Side-chain replacements in a minibinder against a WYL domain-containing protein

The starting design was a 75-residue minibinder with this sequence: NADDELDPAEFRAYMQEHMERARAAGRPADSPFAGFVFIMPPSDEDHREALAESPEGFRRFMRRAVRRLRRRLRR

Its target was a WYL domain-containing protein, or possibly one domain of it: MTLPPAEIDALVLGLRWVAARTEPALAEAARDALVRIAHVLPAARREALRDSGLRVGPSRTTAKVPAARLQAVREAVSAQQRLRFGYEDAHGQRSERIVWPFALAYFDEVPMLAAWCESREDFRHFRLDRIRQVRALEDRYLVPRATLLRRWQKAQGITPDWLDRS

In silico complex, binder last:
């Protein structure tokens, strides 16, 4: 089974976006995935992959988020761990938060964390450039990430279009 | 309002503004696969009830879940 050229182009562009826009550990994983995909393609398609004119433009993400912070947050989302951090308001005042992180969005300006905030008793969205001293707690949160995500999607009016068409 | 994190309504406004700025700059909107991936199976009966709750009922369910977790951790 082979992928049509357009699907290969989508994979290449997507993986190059990840490599350009995410923290080093995930960026390296994306580059490794490109190499593995190239190895299973026919030689003609491997050449097209190598010579592709598809490139990701420079990121407009100017918020300076340390790679370790982004990786810690992404890993907590993946592992469904409670996350503790200080959050700075616009005046530089910090408040301690414990959250149940369930989604990480890579917007152009700044990555955003979607989580259930224990002190707010609500879904909240945190700019990663304002998160300080982030630490994943050893415990996993009790409500599955999928449940949090579905409730959050209902509150936002968001439906995952590509899943709903199946 | 003293909060700098976004509640759901403020996040919707942020998303709308972000999309409008991307269009004005001649760029495509953010790719869906760059933001969120939502592939999760249906939950069991407890989660089905939580999914059906009103917003206030869901907050109560979550408050109970947080309390259960905190009790477990005190040991």

All the structures and outcomes here were predicted by computer, and none has been tested at the bench.

The binder began spread across several patches of the target. In its acidic N-terminal loop, E5 formed salt bridges with target R97, R120 and R124, and L6 paired its backbone with target H125. Helix 1 gathered F11, Y14, M15 and H18 around target F107. A short strand followed, with F36 against target A103 and A105, and helix 2 lay by target R151. Helix 3 laid F58, F61, M62, A65 and V66 along a largely hydrophobic surface that included target W100, W116 and V143.

Each step was compared with the baseline, meaning the best design up to that point. All replacements were in the binder, and target residues are labelled as such.

1. The H47L/L69N form was predicted to grip the target less tightly, so the starting design remained the baseline. H47, in a loop, had rested on target P144 and T147, and L69 in helix 3 on target R82 and L142. The variant could not be placed reliably on the target, which left no new contacts to inspect and no way to divide the blame.

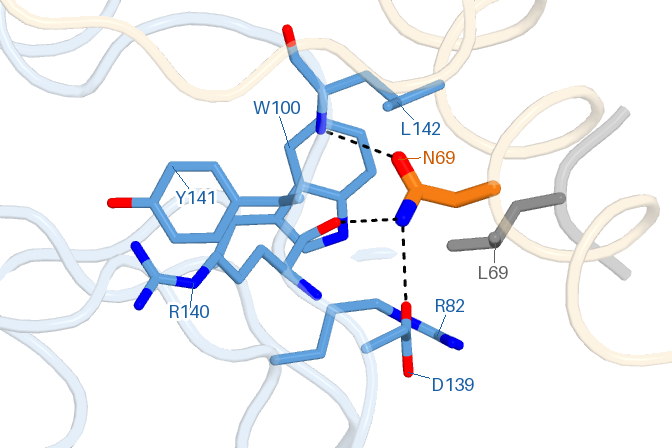
L69N, with the old side chain in gray, the new one in orange and target residues including R82, W100 and L142 in blue. Each close-up shows one of several predicted models, with close polar atoms joined by dashes; only those that persist from model to model count as bonds in the text.

2. D46V was classed as enhancing predicted affinity and became the baseline. The loop aspartate had made no lasting contact, and the valine only grazed target A146, T147 and R150. Elsewhere, V37 gained a backbone hydrogen bond with target Y106, P8 met target F123, and F38 moved from target L149 to target A105, while H47 lost its packing against target T147. The benefit may have been indirect, with the altered loop letting the nearby strand settle better.

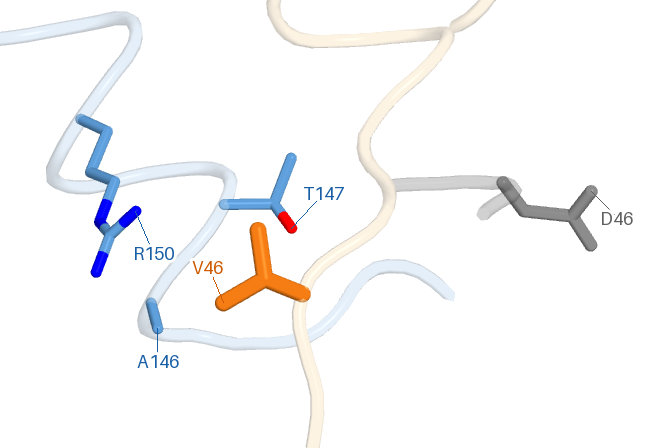
D46V near target A146, T147 and R150, with the old binder laid onto the new pose.

3. For M62V, the computed verdict was an impaired binder, and it was dropped. From helix 3, methionine had reached target W100, W116, V143 and L148, whereas valine kept only the tryptophans. Its neighbours F58, A65 and V66 also lost contacts. Valine is short and branches next to the backbone, so it probably left this hydrophobic pocket partly empty.

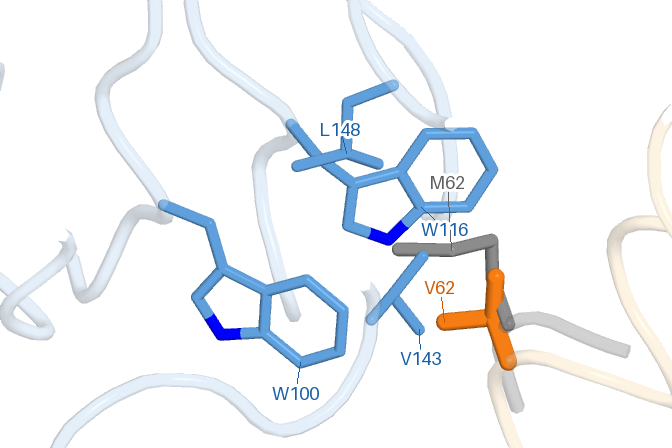
M62V among target W100, W116, V143 and L148.

4. R12L/F61A was predicted to hold the target far less tightly and was not kept. R12 in helix 1 had hydrogen-bonded to the backbone of target A155 and Q156, and F61 in helix 3 had leaned on target V143. No dependable bound arrangement emerged. A leucine side chain cannot donate hydrogen bonds and alanine lacks the reach of a ring, so either change, or both, could have been responsible.

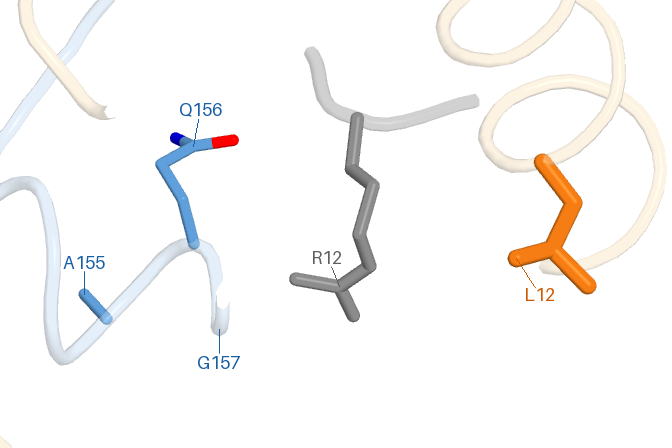
R12L near target A155, Q156 and G157, with the variant laid onto the earlier design's pose.

5. L51R came out as roughly neutral for predicted affinity, and the baseline stayed. The helix 2 leucine had lain against target T147, R150 and R151, with backbone hydrogen bonds to target R151 and K154. Arginine found no stable partner in that positively charged patch, and E45 and H47 lost contacts too. The contacts do not explain why these losses cost so little.

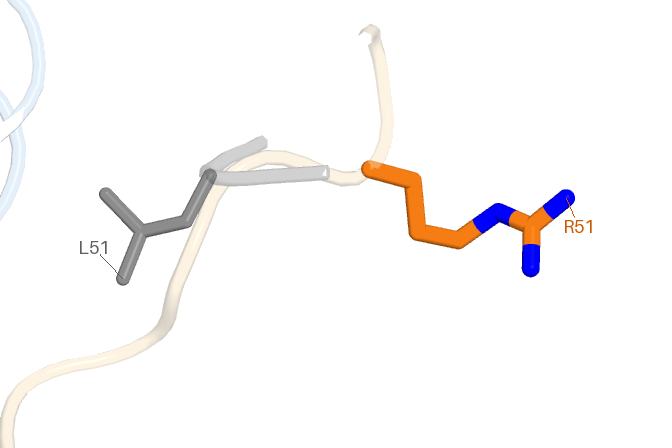
L51R, with the old binder laid onto the new pose and no target residue close enough to draw.

6. The verdict on M62Y was a severely impaired binder in the predictions, so methionine stayed. Where M62 had fitted among target W100, W116, V143 and L148, the tyrosine variant had no trustworthy placement. A rigid ring with a polar tip may have been too much for this pocket. Together with M62V, this suggested a need for a long but flexible nonpolar side chain.

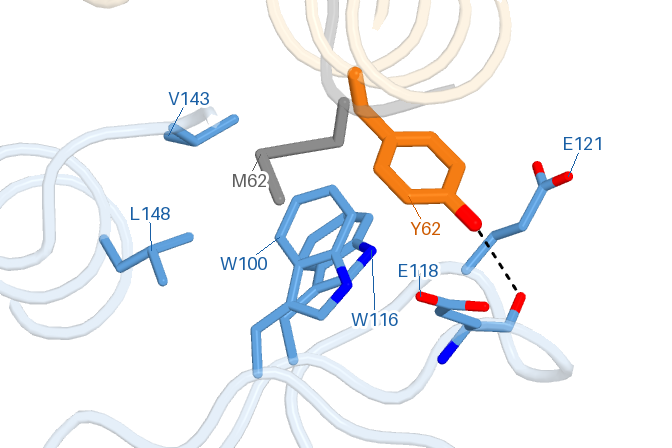
M62Y with target W100, W116, E118, E121, V143 and L148.

7. The F36W/I39M form was expected to grip about as tightly as the baseline and was not adopted. Both positions lay on the strand. W36 kept the contact with target F107 and added target A105. M39 preserved the backbone pairing with target L104, while its side chain left target Y106 for target R74 and V77. F33 also met target W162 and H47 left target P144, but the reshuffling brought no clear net gain.

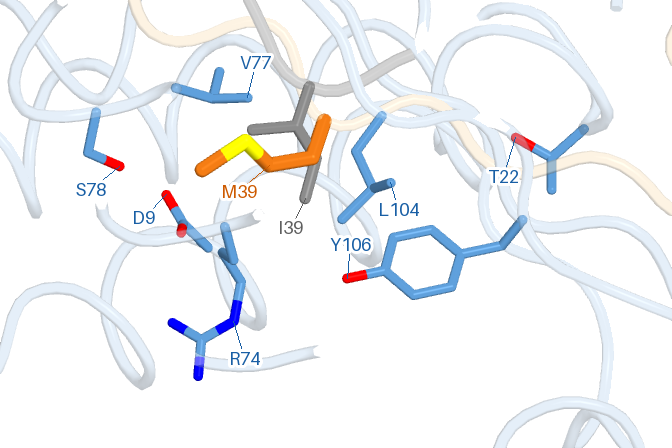
I39M with nearby target residues including R74, V77, L104 and Y106.

8. R70H was classed as affinity-neutral in the modelling, and R70 was retained. This helix 3 arginine had formed a salt bridge with target E118 while sitting close to the positive charge of target R82. Histidine made a hydrogen bond to target E118 instead. Giving up an attraction and a repulsion together may have evened out.

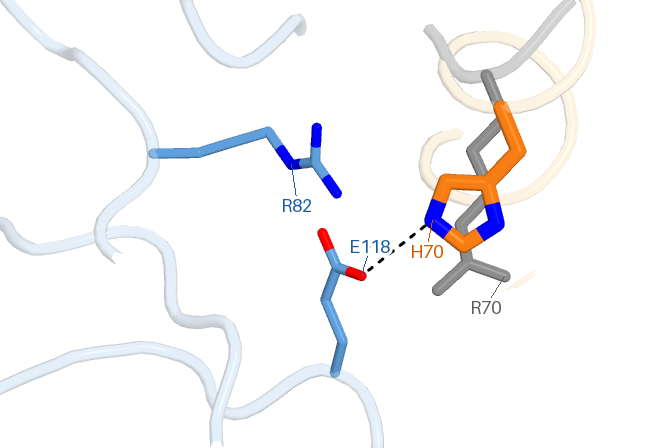
R70H with target R82 and E118.

9. For D7I, the prediction was a greatly impaired binder, and it was rejected. D7, in the loop just before helix 1, had sat against target R124, and with isoleucine there the complex was too uncertain to read. Aspartate probably suited this arginine-rich patch. It also often caps the start of a helix, a job that isoleucine does poorly.

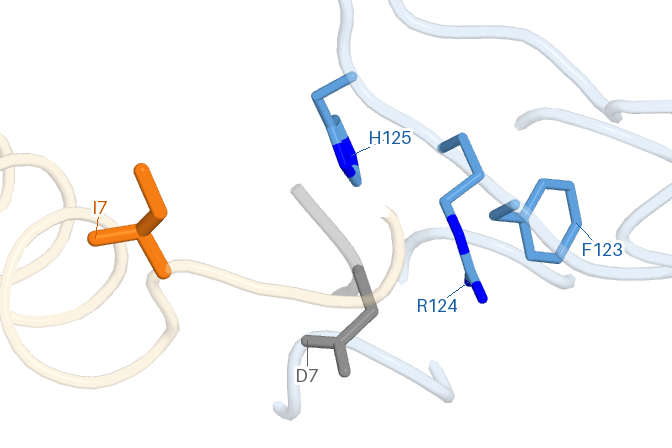
D7I near target F123, R124 and H125, with the variant laid onto the earlier design's pose.

10. F11W/H18S had a looser predicted grip, leaving the baseline unchanged. On helix 1, W11 kept the contacts of phenylalanine with target F107, M112, H125 and W152 and added a hydrogen bond to target Q156. H18 had pressed on target F107 and D108, but serine only brushed the former. Although L6, F33 and F36 picked up contacts, L6 lost a hydrogen bond to target H125, P8 left target F123, and R27 lost its salt bridge with target D108. Extra bulk at 11 or lost coverage at 18 could each have contributed.

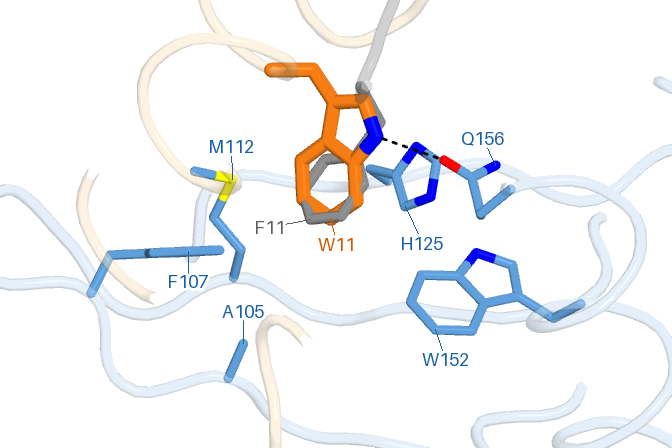
F11W among target A105, F107, M112, H125, W152 and Q156.

11. A65V was classed as sharply reducing predicted affinity and was discarded. The alanine on helix 3 had sat directly against target W100, and the valine variant took up no convincing position on the target. The likely reading is that the space was too tight for a branched side chain, though valine is also less comfortable in a helix.

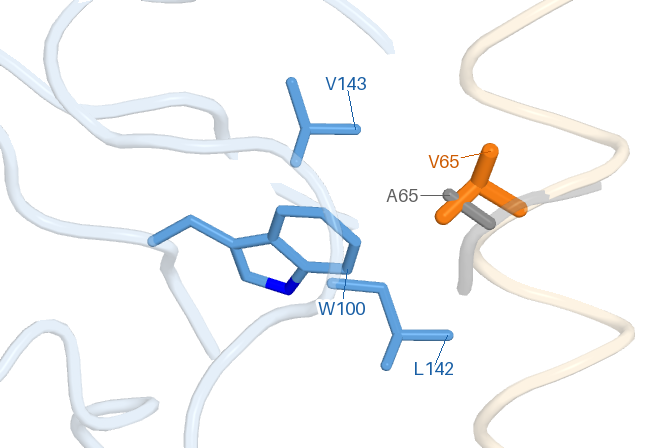
A65V with target W100, L142 and V143.

12. The modelled verdict on I39V/A50D was a weaker binder, and neither replacement was kept. V39 held the same partners as isoleucine, target L104 and Y106. A50 in helix 2 had lightly touched target T147 and R151, whereas aspartate made no consistent contact despite the positive charges nearby. H47 and L51 lost contacts, while A52 and R59 gained some. That hinted at a shift around helix 2, but the two replacements were not tested separately.

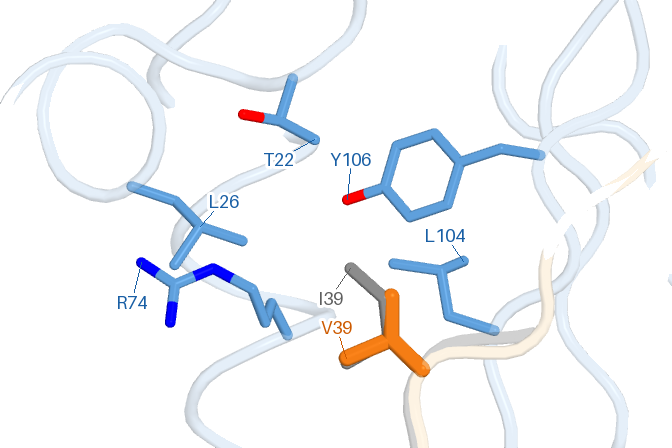
I39V with target T22, L26, R74, L104 and Y106.

13. The L69Q form was predicted to grip more tightly, and it joined D46V in the baseline. Leucine had contacted target R82, D139 and L142. Glutamine lay against target R82, W100, Y141 and L142 and also hydrogen-bonded to the backbone of target L142. It seems to have offered both the length to pack and an amide to meet the exposed backbone. The shorter asparagine in step 1 may have fallen short, although H47L clouded that comparison.

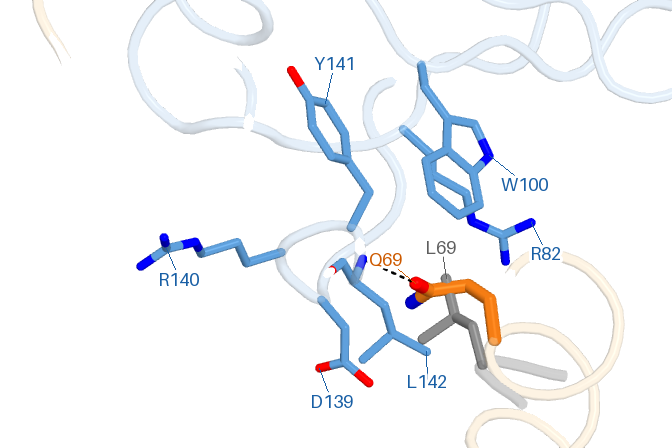
L69Q with target R82, W100 and the D139 to L142 loop.

14. Q69L/R72V fell in the affinity-reducing class by prediction, so Q69 and R72 stayed. Going back to leucine removed the hydrogen bond and the contacts with target W100 and Y141. One turn along helix 3, R72 had formed a salt bridge with target D139 and rested on target L142, and valine did neither. The result agreed with step 13, but the separate cost of R72V remained unknown.

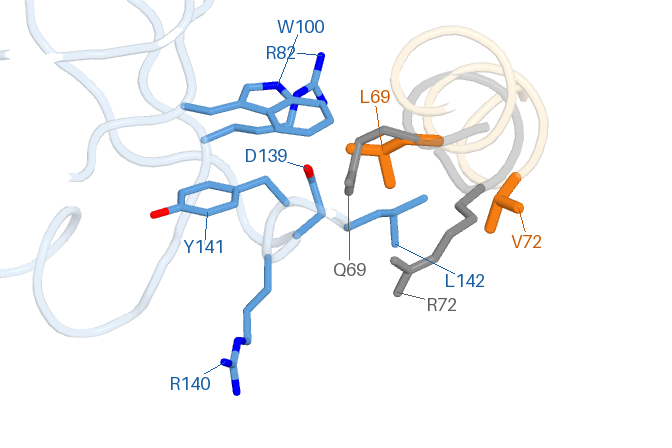
Q69L/R72V with target R82, W100 and the D139 to L142 loop.

15. For S31G/I39Y, the computed verdict was a greatly improved binder, and both replacements entered the baseline. Loop position 31 had no regular contact with the target before or after. Y39 kept the backbone pairing with target L104 and traded target Y106 for packing against target R74, V77 and L104. Methionine had also reached target R74 and V77 in step 7 without a gain, so the broad aromatic ring may have mattered. Glycine could equally have helped by letting the loop bend, and neither was tried alone.

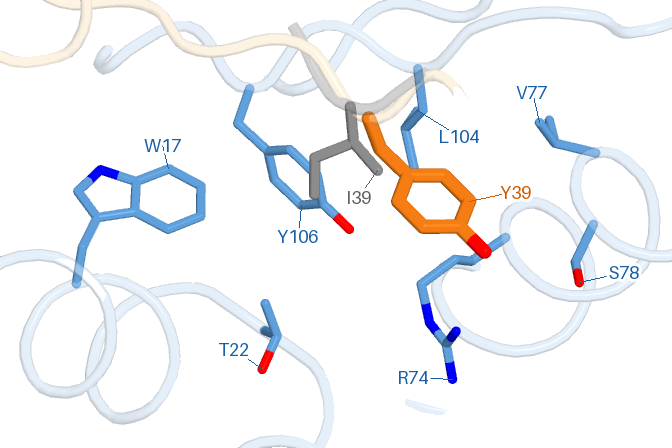
I39Y with nearby target residues including R74, V77, L104 and Y106.

16. The A65G form was expected to hold less tightly and was not carried forward. Glycine lost the contact of alanine with target W100 and only skimmed target L142. Further along the helix, Q69 came away from target W100 and R72 from target L142. With A65V also faring badly, this site appeared to suit a single methyl group on a well-formed helix.

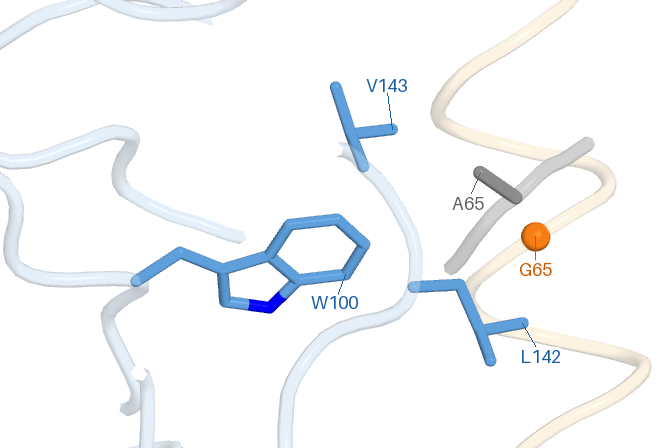
A65G with target W100, L142 and V143.

The best design overall was the one from step 15, carrying S31G/I39Y/D46V/L69Q. It ranked far above the starting design in predicted binding, and its interface was modelled with confidence.

Its sequence was: NADDELDPAEFRAYMQEHMERARAAGRPADGPFAGFVFYMPPSDEVHREALAESPEGFRRFMRRAVRRQRRRLRR

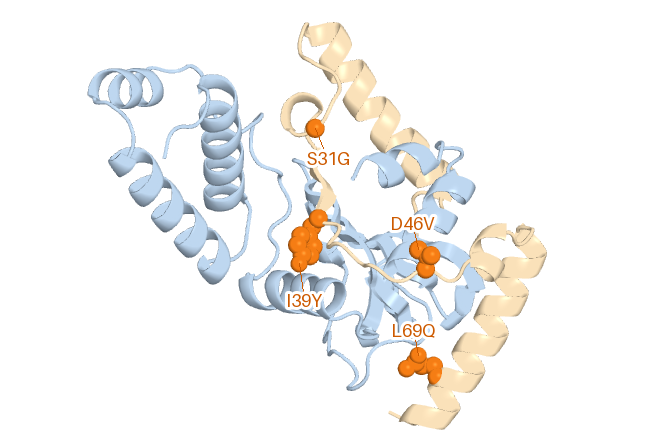
The whole final complex, with the target in pale blue, the binder in pale orange and the side chains that differ from the start as orange spheres.

For this target, the predictions favored a close fit between helix 3 and the surface around target W100 and W116. That meant flexible, nonpolar methionine at binder position 62, alanine at 65, and glutamine at 69 to reach the backbone of target L142. They also favored a strand paired with target L104 and Y106, with tyrosine at 39 (tested together with glycine at 31), and valine over aspartate at loop position 46. At the N-terminal end, aspartate was preferred at 7, beside target R124. F11, R12, H18, F61 and R72 looked worth keeping, though the evidence came only from paired replacements, while positions 51 and 70 tolerated the changes tried.

The predictions argued most clearly against a short branched or bulky aromatic residue at 62, either enlarging or removing the side chain at 65, and a branched hydrophobic residue at 7.